Antibody Fv variants against a Bacteroidota KTSC domain-containing protein

The target is a KTSC domain-containing protein from Bacteroidota, and the sequence used here may be just one domain of it. The site spans helix, loop and a little strand, mixing prolines, valines and aromatic rings with charged side chains.

Target sequence: MPSTVIAHIDYSPADHTLTIRFVSGMVYQYLDVPEPVYQAFLQFREKGVYLNKFIKGKYRFKKL

Starting Fv (VH and VL): VH: QVQLVQSGAEVKKPGASVKVSCKASGYTVTRYYMHWVRQAPGQGLEWMGYIYFDDGDTKYHQNFKDRVTMTRDTSISTAYMELSRLRSDDTAVYYCARGSGSFTPSDPMAYWGQGTTVTVSS VL: DIVMSQSPSSLSASVGDRVTITCKSSQSLLHRIYKASYLAWYQQKPGKSPKLLIYWGSYLYSGVPDRFSGSGSGTDFTLTISSLQPEDFATYYCQQFKDGFTFGQGTKLEIK

Folding the sequences together gives this model.
């Protein structure tokens, strides 16, 4: 199975950008993400579940 | 950078209609809602409704639903608000505003047009 | 409609003062997952468009000076300006975005 394990989560409050780095080396930059969505992400135990339920399909993104 | 540029000031008589345009640039318009908000002289802000650029889906505030029509033309990135059967108390500045995030109307309004003054007088 | 009530309707203050403006909603604005409220604050100067200051109750929008802060939860909200600057004299509006969109009536902040 390809790895979708999250290695790192960053957020830029200045431009409302959520950056997700995967163990695979893939990097996605999600745009126009409200800061409380990021803060709730940090507190959620299953990061992969949160990503799929609350981030994917809800925000525009760039694959870096 | 996100920019919303509105059409110029209008003077109308009671009973007429007005159509205000809002040209958007600096983002992918089909992923965002556009709101319309008005402000009568010396008064507060009044939300009128929104339109989703992708499918043209609209929601109107109850006070306007039988007189307002919101449309868009994605090919020129422009939203329109038309208010019919104008009364003197429709004199106001009309703003377009884009929500802060994509794919949802339940967002605050982060980007505003410069406003369009509509004066309704006999 | 969710009703938004602001207090006071006007306020006089001096440069350097700490100012608070309150906003009350007729229903809870809390989002249980984000633990943040569907509440925004805007600044508007005469002849200008509104400017978003605070969103989700307490989060500073980008480019907004950190002397502005939002607090409160559920139904009772406060905008605080910690040390007034000359450019802060304006009208301030709260707004709910949970169910429809409703603005408070505004608070005019004037120089003393």
């Amino acid at each position: 199975m390809p790895s979708t394990v999250i290695a790192h989560i960053d957020y830029s409050p200045a431009d409302h950008t959520l950056t997700i780095r995967f163990v695979s080396g893939m990097v996605y930059q999600y745009l126009d993400v409200p800061e409380p969505v990021y803060q709730a992400f940090l507190q959620f135990r299953e990061k992969g579940v949160y990503l799929n339920k609350f981030i994917k399909g809800k925000y525009r993104f760039k694959k870096l | 950078q996100v920019q919303l540029v509105q059409s110029g000031a209008e003077v109308k008589k009671p009973g007429a209609s007005v159509k205000v345009s809002c040209k958007a640039s600096g983002y992918t318009v089909t992923r965002y809602y556009m709101h319309w908000v008005r402000q009568a002289p010396g008064q507060g802000l009044e939300w009128m409704g929104y339109i989703y650029f992708d499918d043209g889906d609209t929601k109107y505030h109850q006070n306007f639903k039988d007189r307002v029509t919101m449309t868009r033309d994605t090919s020129i990135s422009t939203a329109y608000m038309e208010l019919s059967r104008l009364r003197s108390d429709d004199t106001a500045v009309y703003y377009c505003a884009r929500g802060s995030g994509s794919f949802t109307p339940s967002d605050p309004m982060a980007y505003w047009g410069q406003g369009t003054t509509v004066t309704v007088s006999s | 409609d969710i009703v938004m009530s602001q207090s006071p309707s006007s306020l006089s203050a001096s440069v350097g003062d700490r100012v608070t403006i309150t906003c009350k909603s007729s229903q809870s604005l809390l989002h249980r997952i984000y633990k943040a409220s569907y509440l925004a604050w805007y600044q508007q100067k005469p002849g200008k468009s509104p400017k978003l200051l605070i969103y989700w109750g307490s989060y500073l929008y980008s480019g907004v000076p950190d002397r502005f802060s939002g607090s409160g939860s559920g139904t009772d909200f406060t905008l605080t300006i910690s040390s007034l600057q000359p450019e802060d004299f304006a009208t301030y509006y709260c707004q709910q975005f949970k169910d429809g969109f409703t603005f408070g009536q505004g608070t005019k902040l004037e120089i003393k």

All structures and binding effects here are model predictions, so please don't take them for experimental findings. Binder residues carry H: for the heavy chain or L: for the light chain, while bare names, such as the histidine H16, belong to the target. Numbering runs sequentially along each chain and follows no antibody scheme.

At the start, the heavy chain meets the loop residues D32, K58, Y59 and R60, while the light chain covers A14, H16, P34 to V37, Q39 and F54. Each variant is one edit to the parent, meaning the best design so far.

1. L:Y34M, in CDR-L1, has a strongly unfavorable predicted effect on binding. The tyrosine rests against the helix residue V37, and with methionine the model cannot place the Fv reliably. A flexible chain may be a poor substitute for a flat, hydroxyl-bearing ring, though there are no new contacts to check that against. The parent stays.

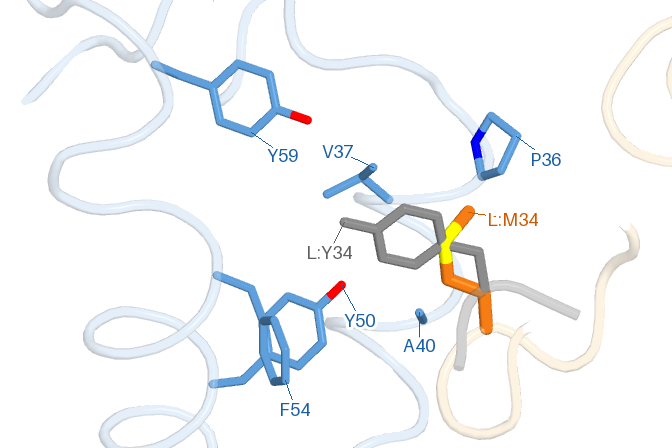
L:Y34M with the old side chain in gray, the new one in orange and target residues, including V37, Y50 and F54, in blue. These views use one predicted model apiece and draw its polar contacts as dashes; some don't hold up in repeat predictions, and the text doesn't count them.

2. On this prediction, H:F103Y in CDR-H3 would leave binding about the same. Either ring lies against K58, Y59 and R60, so the added hydroxyl appears to be tolerated without contributing much. Elsewhere, L:Y59 loses contact with Q39 and L:S62 loses its hydrogen bond to H16, at no evident net cost. The edit is not kept.

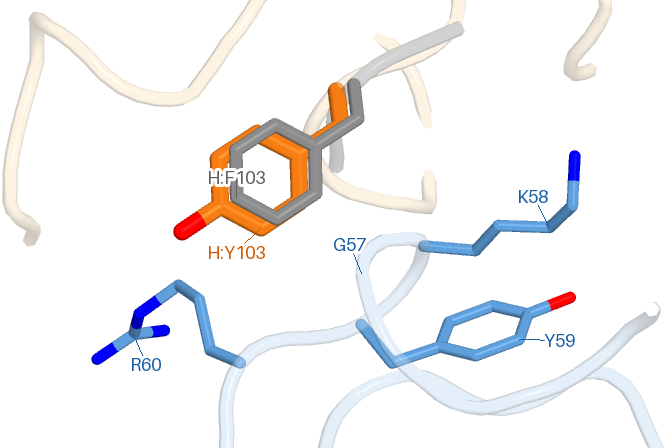
H:F103Y beside target G57, K58, Y59 and R60.

3. Following L:Y34L, predicted binding is sharply reduced. The tyrosine's contact with V37 again gives way to a complex too uncertain to interpret. Since leucine and methionine are both hydrophobic, I infer that this position needs something more specific, perhaps the ring's shape or its hydroxyl. Tyrosine remains.

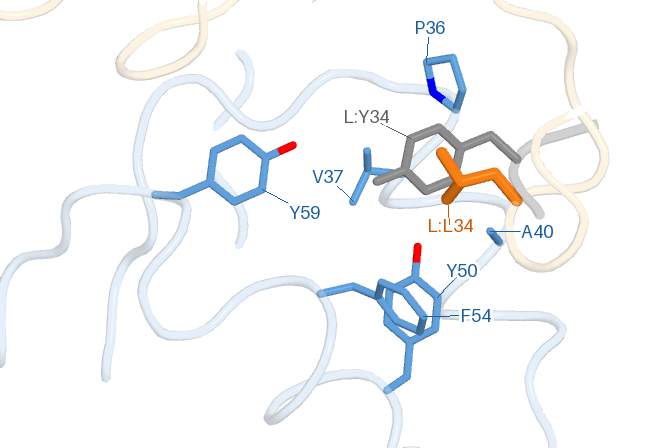
L:Y34L with target residues including P36, V37 and F54.

4. L:Y61T, in CDR-L2, seems to hurt modelled binding badly. The parent's ring sits against H16, whereas the threonine variant has no dependable bound arrangement. Aromatic rings pair well with histidine, and a short, branched side chain probably cannot span the same gap. The edit is dropped.

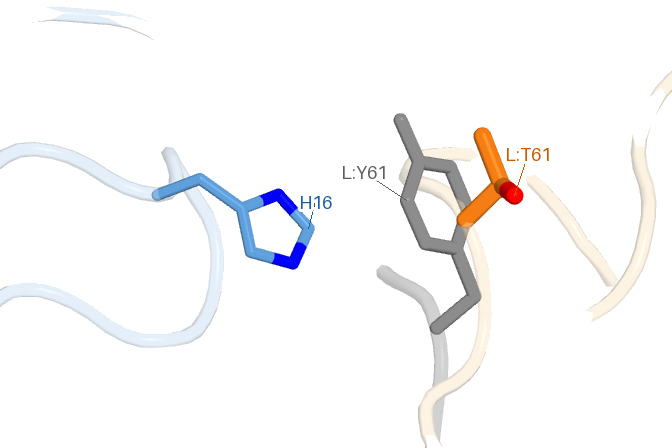
L:Y61T next to target H16.

5. For H:G101S, in CDR-H3, the computed effect is favorable for binding. Glycine only grazes D32, but serine forms a hydrogen bond to its backbone, and H:T28 gains packing against R60. A small hydroxyl plausibly suits this spot because it can reach a main-chain partner while taking up little room. This variant becomes the parent.

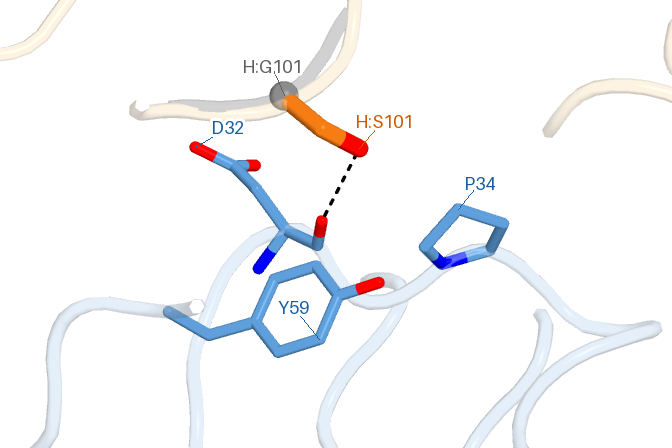
H:G101S among target D32, P34 and Y59.

6. H:S101L is expected to make binding much weaker. Leucine has no hydroxyl to keep the bond to the D32 backbone, and no trustworthy complex emerges. Glycine lacks that hydroxyl too and still gives a bound model, so crowding by the larger side chain is a likely part of the problem. Serine stays.

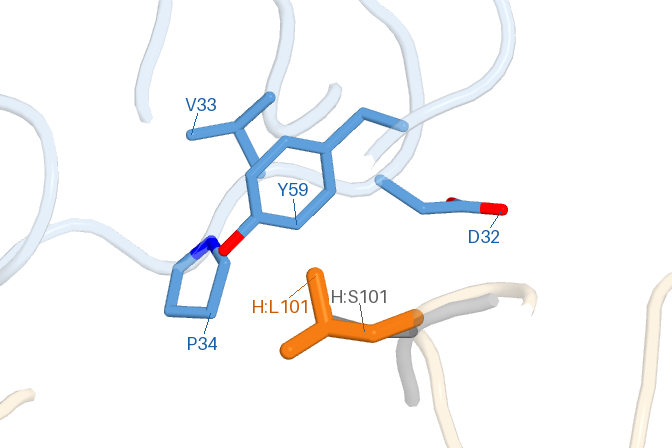
H:S101L laid onto the parent's pose, with target D32, V33, P34 and Y59.

7. After H:F103L, modelled binding is reduced. Leucine still touches K58 and Y59 but gives up the ring's contact with R60, while H:S101 picks up packing against Y59. The cost may come from losing that surface against the arginine with no polar interaction in exchange. The parent keeps phenylalanine.

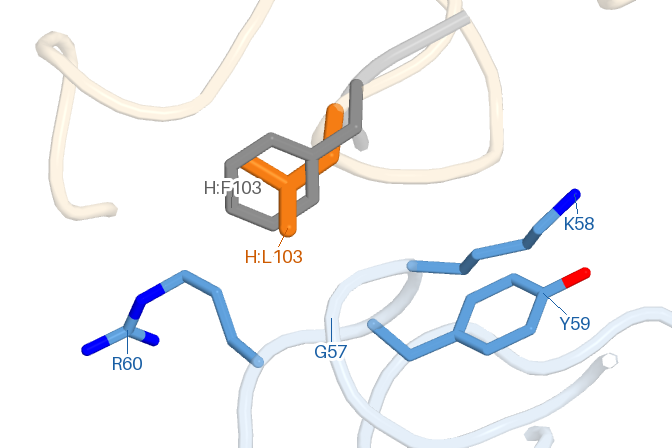
H:F103L along the target loop from G57 to R60.

8. H:S100F, in CDR-H3, seems to help predicted binding a great deal. Serine scarcely reaches D32, whereas phenylalanine contacts H16, D32, V33 and P34, and neighboring H:S101 gains contact with Y59. The ring appears to fill underused space, where valine, proline and the histidine ring offer good surfaces for a nonpolar group. The edit is carried forward alongside H:G101S.

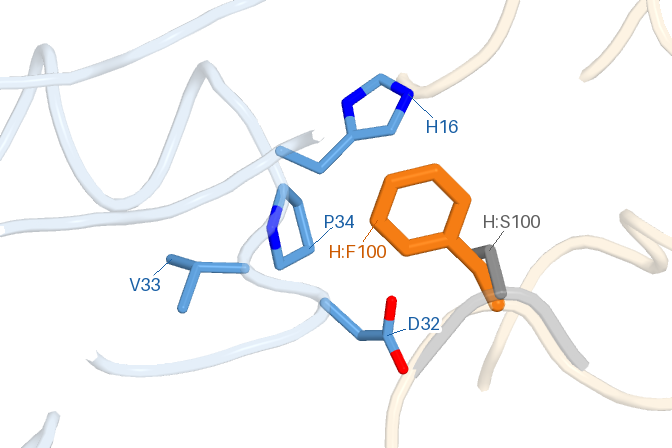
H:S100F with target H16, D32, V33 and P34.

9. The framework edit L:Y55E comes out strongly unfavorable for binding in the model. Tyrosine lies against P34 and hydrogen-bonds to the E35 backbone. Glutamate only brushes H16, P34 and E35, and L:S62 loses contact with A14. Besides removing the ring from the proline, the edit puts a negative charge near E35, which may add repulsion. It is set aside.

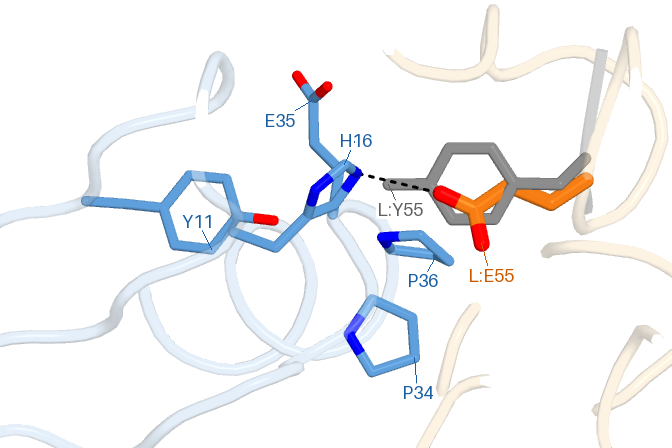
L:Y55E near target residues including H16, P34 and E35.

10. By this prediction, L:W56I in CDR-L2 would make binding far weaker. Tryptophan covers P36 in the parent, but with isoleucine the Fv's position is unresolved. Proline rings sit favorably on broad aromatic faces, which a compact aliphatic side chain presumably cannot imitate. Tryptophan is retained.

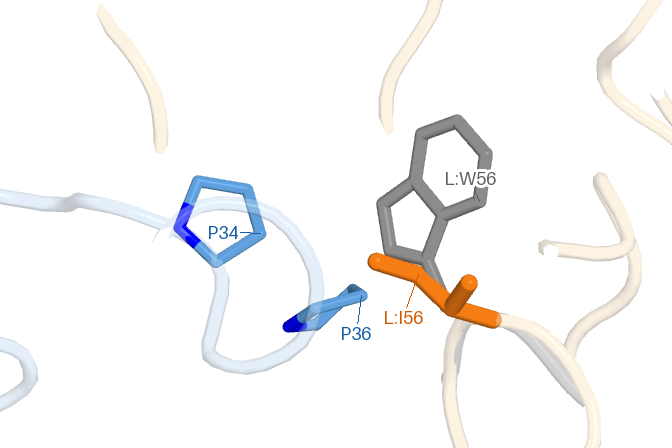
L:W56I laid onto the parent's pose, beside target P34 and P36.

11. With L:Y59L, also in CDR-L2, computed binding is greatly reduced. The tyrosine spans E35, P36 and Q39 on the helix, and the leucine variant yields no reliable complex. My reading is that leucine lacks the reach and flat surface to cover that stretch. The parent is unchanged.

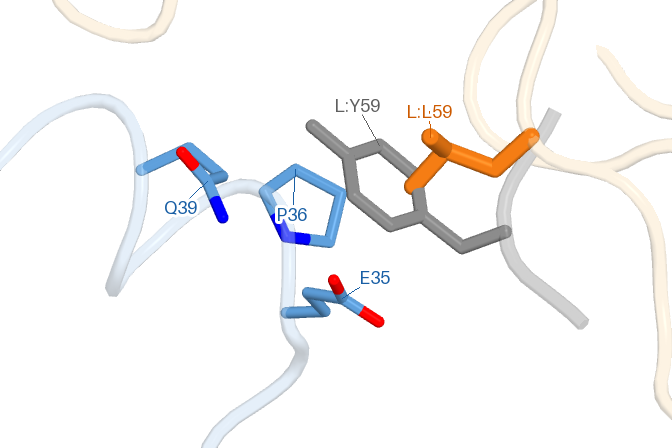
L:Y59L with target E35, P36 and Q39.

12. H:F100Y seems to hurt predicted binding severely. Tyrosine keeps the packing against H16 and P34 and adds a hydrogen bond to H16, but loses D32 and V33. H:Y32 also loses its packing against D32, as does L:S62 against A14. Accommodating the hydroxyl may shift the ring out of a snug fit, so an extra hydrogen bond need not be a net gain. Phenylalanine stays.

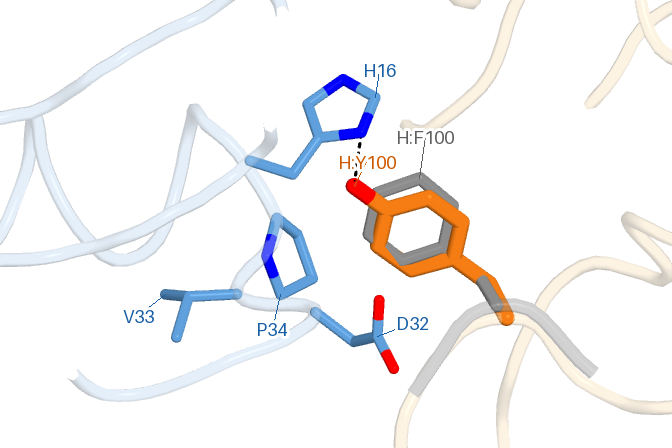
H:F100Y amid target H16, D32, V33 and P34.

13. The predicted effect of H:F103S is roughly neutral for binding. Serine gives up Y59 and R60 but stays against K58 and hydrogen-bonds to its backbone. Nearby, H:T30 gains hydrogen bonds to R60, and H:R31 trades its R60 packing for a bond to the G57 backbone. The bonds from H:Y32 to R60 and from H:S101 to D32 disappear. The new polar contacts may offset the losses, but the edit is not adopted.

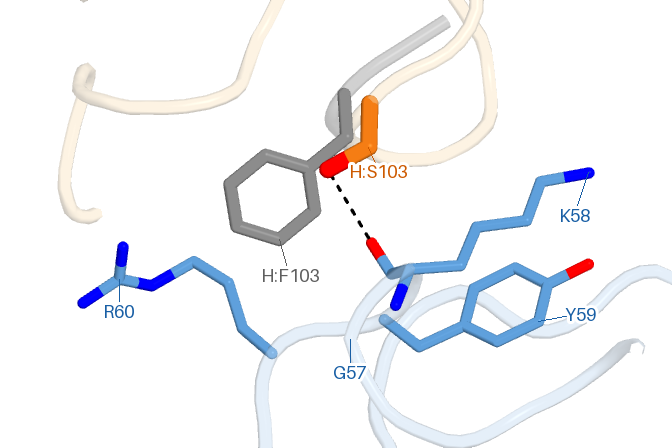
H:F103S next to target G57, K58, Y59 and R60.

14. In the model, H:T28D in CDR-H1 would make binding little different. Threonine hydrogen-bonds to R60, while aspartate makes only marginal contact, and L:W56 gains packing against P34. One might expect a salt bridge with the arginine, but none appears, and the threonine's bond seems dispensable. The parent stands.

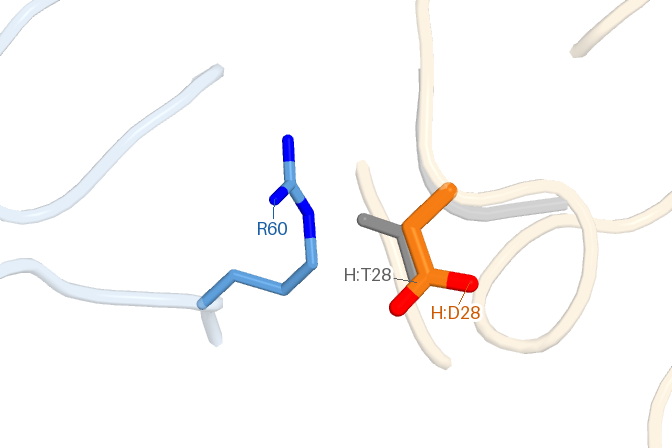
H:T28D beside target R60.

15. Following H:S102V in CDR-H3, expected binding falls steeply. Serine sits against R60 and hydrogen-bonds to its backbone, whereas the valine variant cannot be placed with any certainty. Valine removes the hydroxyl and adds a branch close to the main chain, and either could be responsible. Serine is kept.

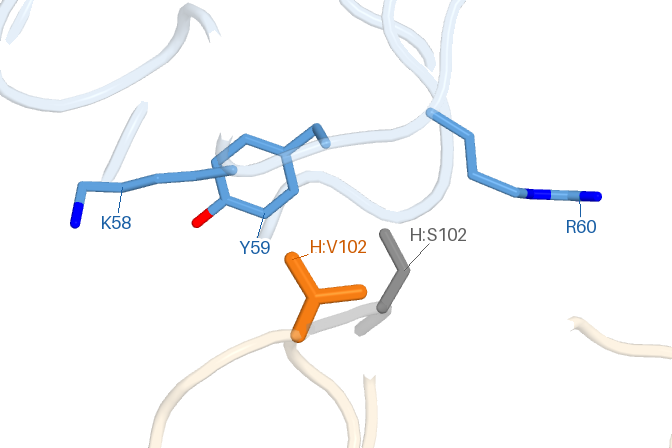
H:S102V with target K58, Y59 and R60.

16. H:F103V seems to hurt computed binding. Like leucine, valine holds K58 and Y59 but loses R60. The hydrogen bonds from H:Y32 to R60 and from H:S101 to the D32 backbone also go. This position apparently accepts either a ring that reaches R60 or a serine with compensating polar contacts, and the two aliphatic residues offer neither. The edit is not carried forward.

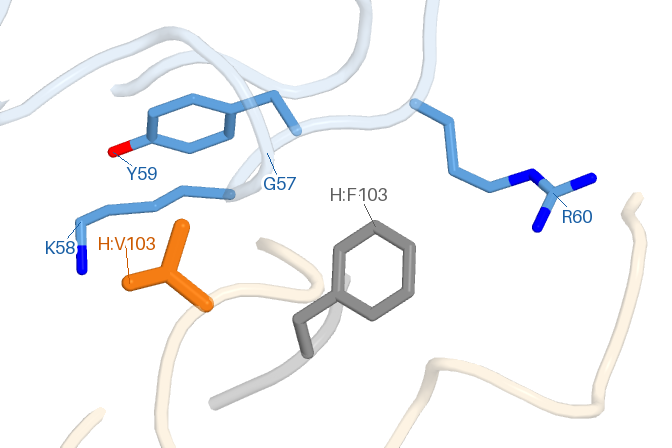
H:F103V alongside target residues G57 to R60.

The best design overall is variant 8, which carries H:G101S and H:S100F. It is predicted to bind far better than the start, and its interface is modelled with confidence.

Final Fv: VH: QVQLVQSGAEVKKPGASVKVSCKASGYTVTRYYMHWVRQAPGQGLEWMGYIYFDDGDTKYHQNFKDRVTMTRDTSISTAYMELSRLRSDDTAVYYCARGFSSFTPSDPMAYWGQGTTVTVSS VL: DIVMSQSPSSLSASVGDRVTITCKSSQSLLHRIYKASYLAWYQQKPGKSPKLLIYWGSYLYSGVPDRFSGSGSGTDFTLTISSLQPEDFATYYCQQFKDGFTFGQGTKLEIK

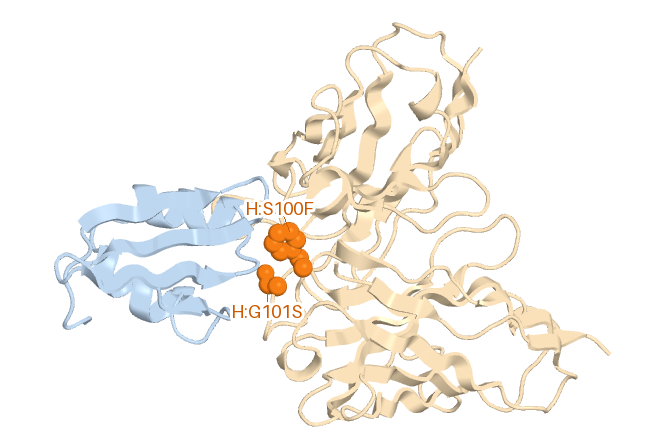
The whole final complex, with the target in pale blue, the binder in pale orange and the side chains changed by H:S100F and H:G101S as orange spheres.

So what does this target want? In CDR-H3, the predictions favor a nonpolar ring followed by two small hydroxyl side chains. H:F100 fits against H16 and D32 to P34, while H:S101 and H:S102 bond to the backbone at D32 and R60. Around them, H:Y32 hydrogen-bonds to D32 and R60 and H:R98 forms a salt bridge with D32, although no variant tests either. On the light chain, the predictions favor keeping the aromatic surface: L:Y34 on V37, L:Y55 on P34 and the E35 backbone, L:W56 and L:Y59 around P36, and L:Y61 on H16.

There is some latitude at H:T28, which accepts aspartate, and at H:F103, which accepts tyrosine or serine but fares worse with leucine or valine. The largest predicted penalties, and so the things to avoid, come from replacing those light-chain rings with nonaromatic side chains, putting larger hydrophobic residues in place of H:S101 or H:S102, and adding a hydroxyl to H:F100.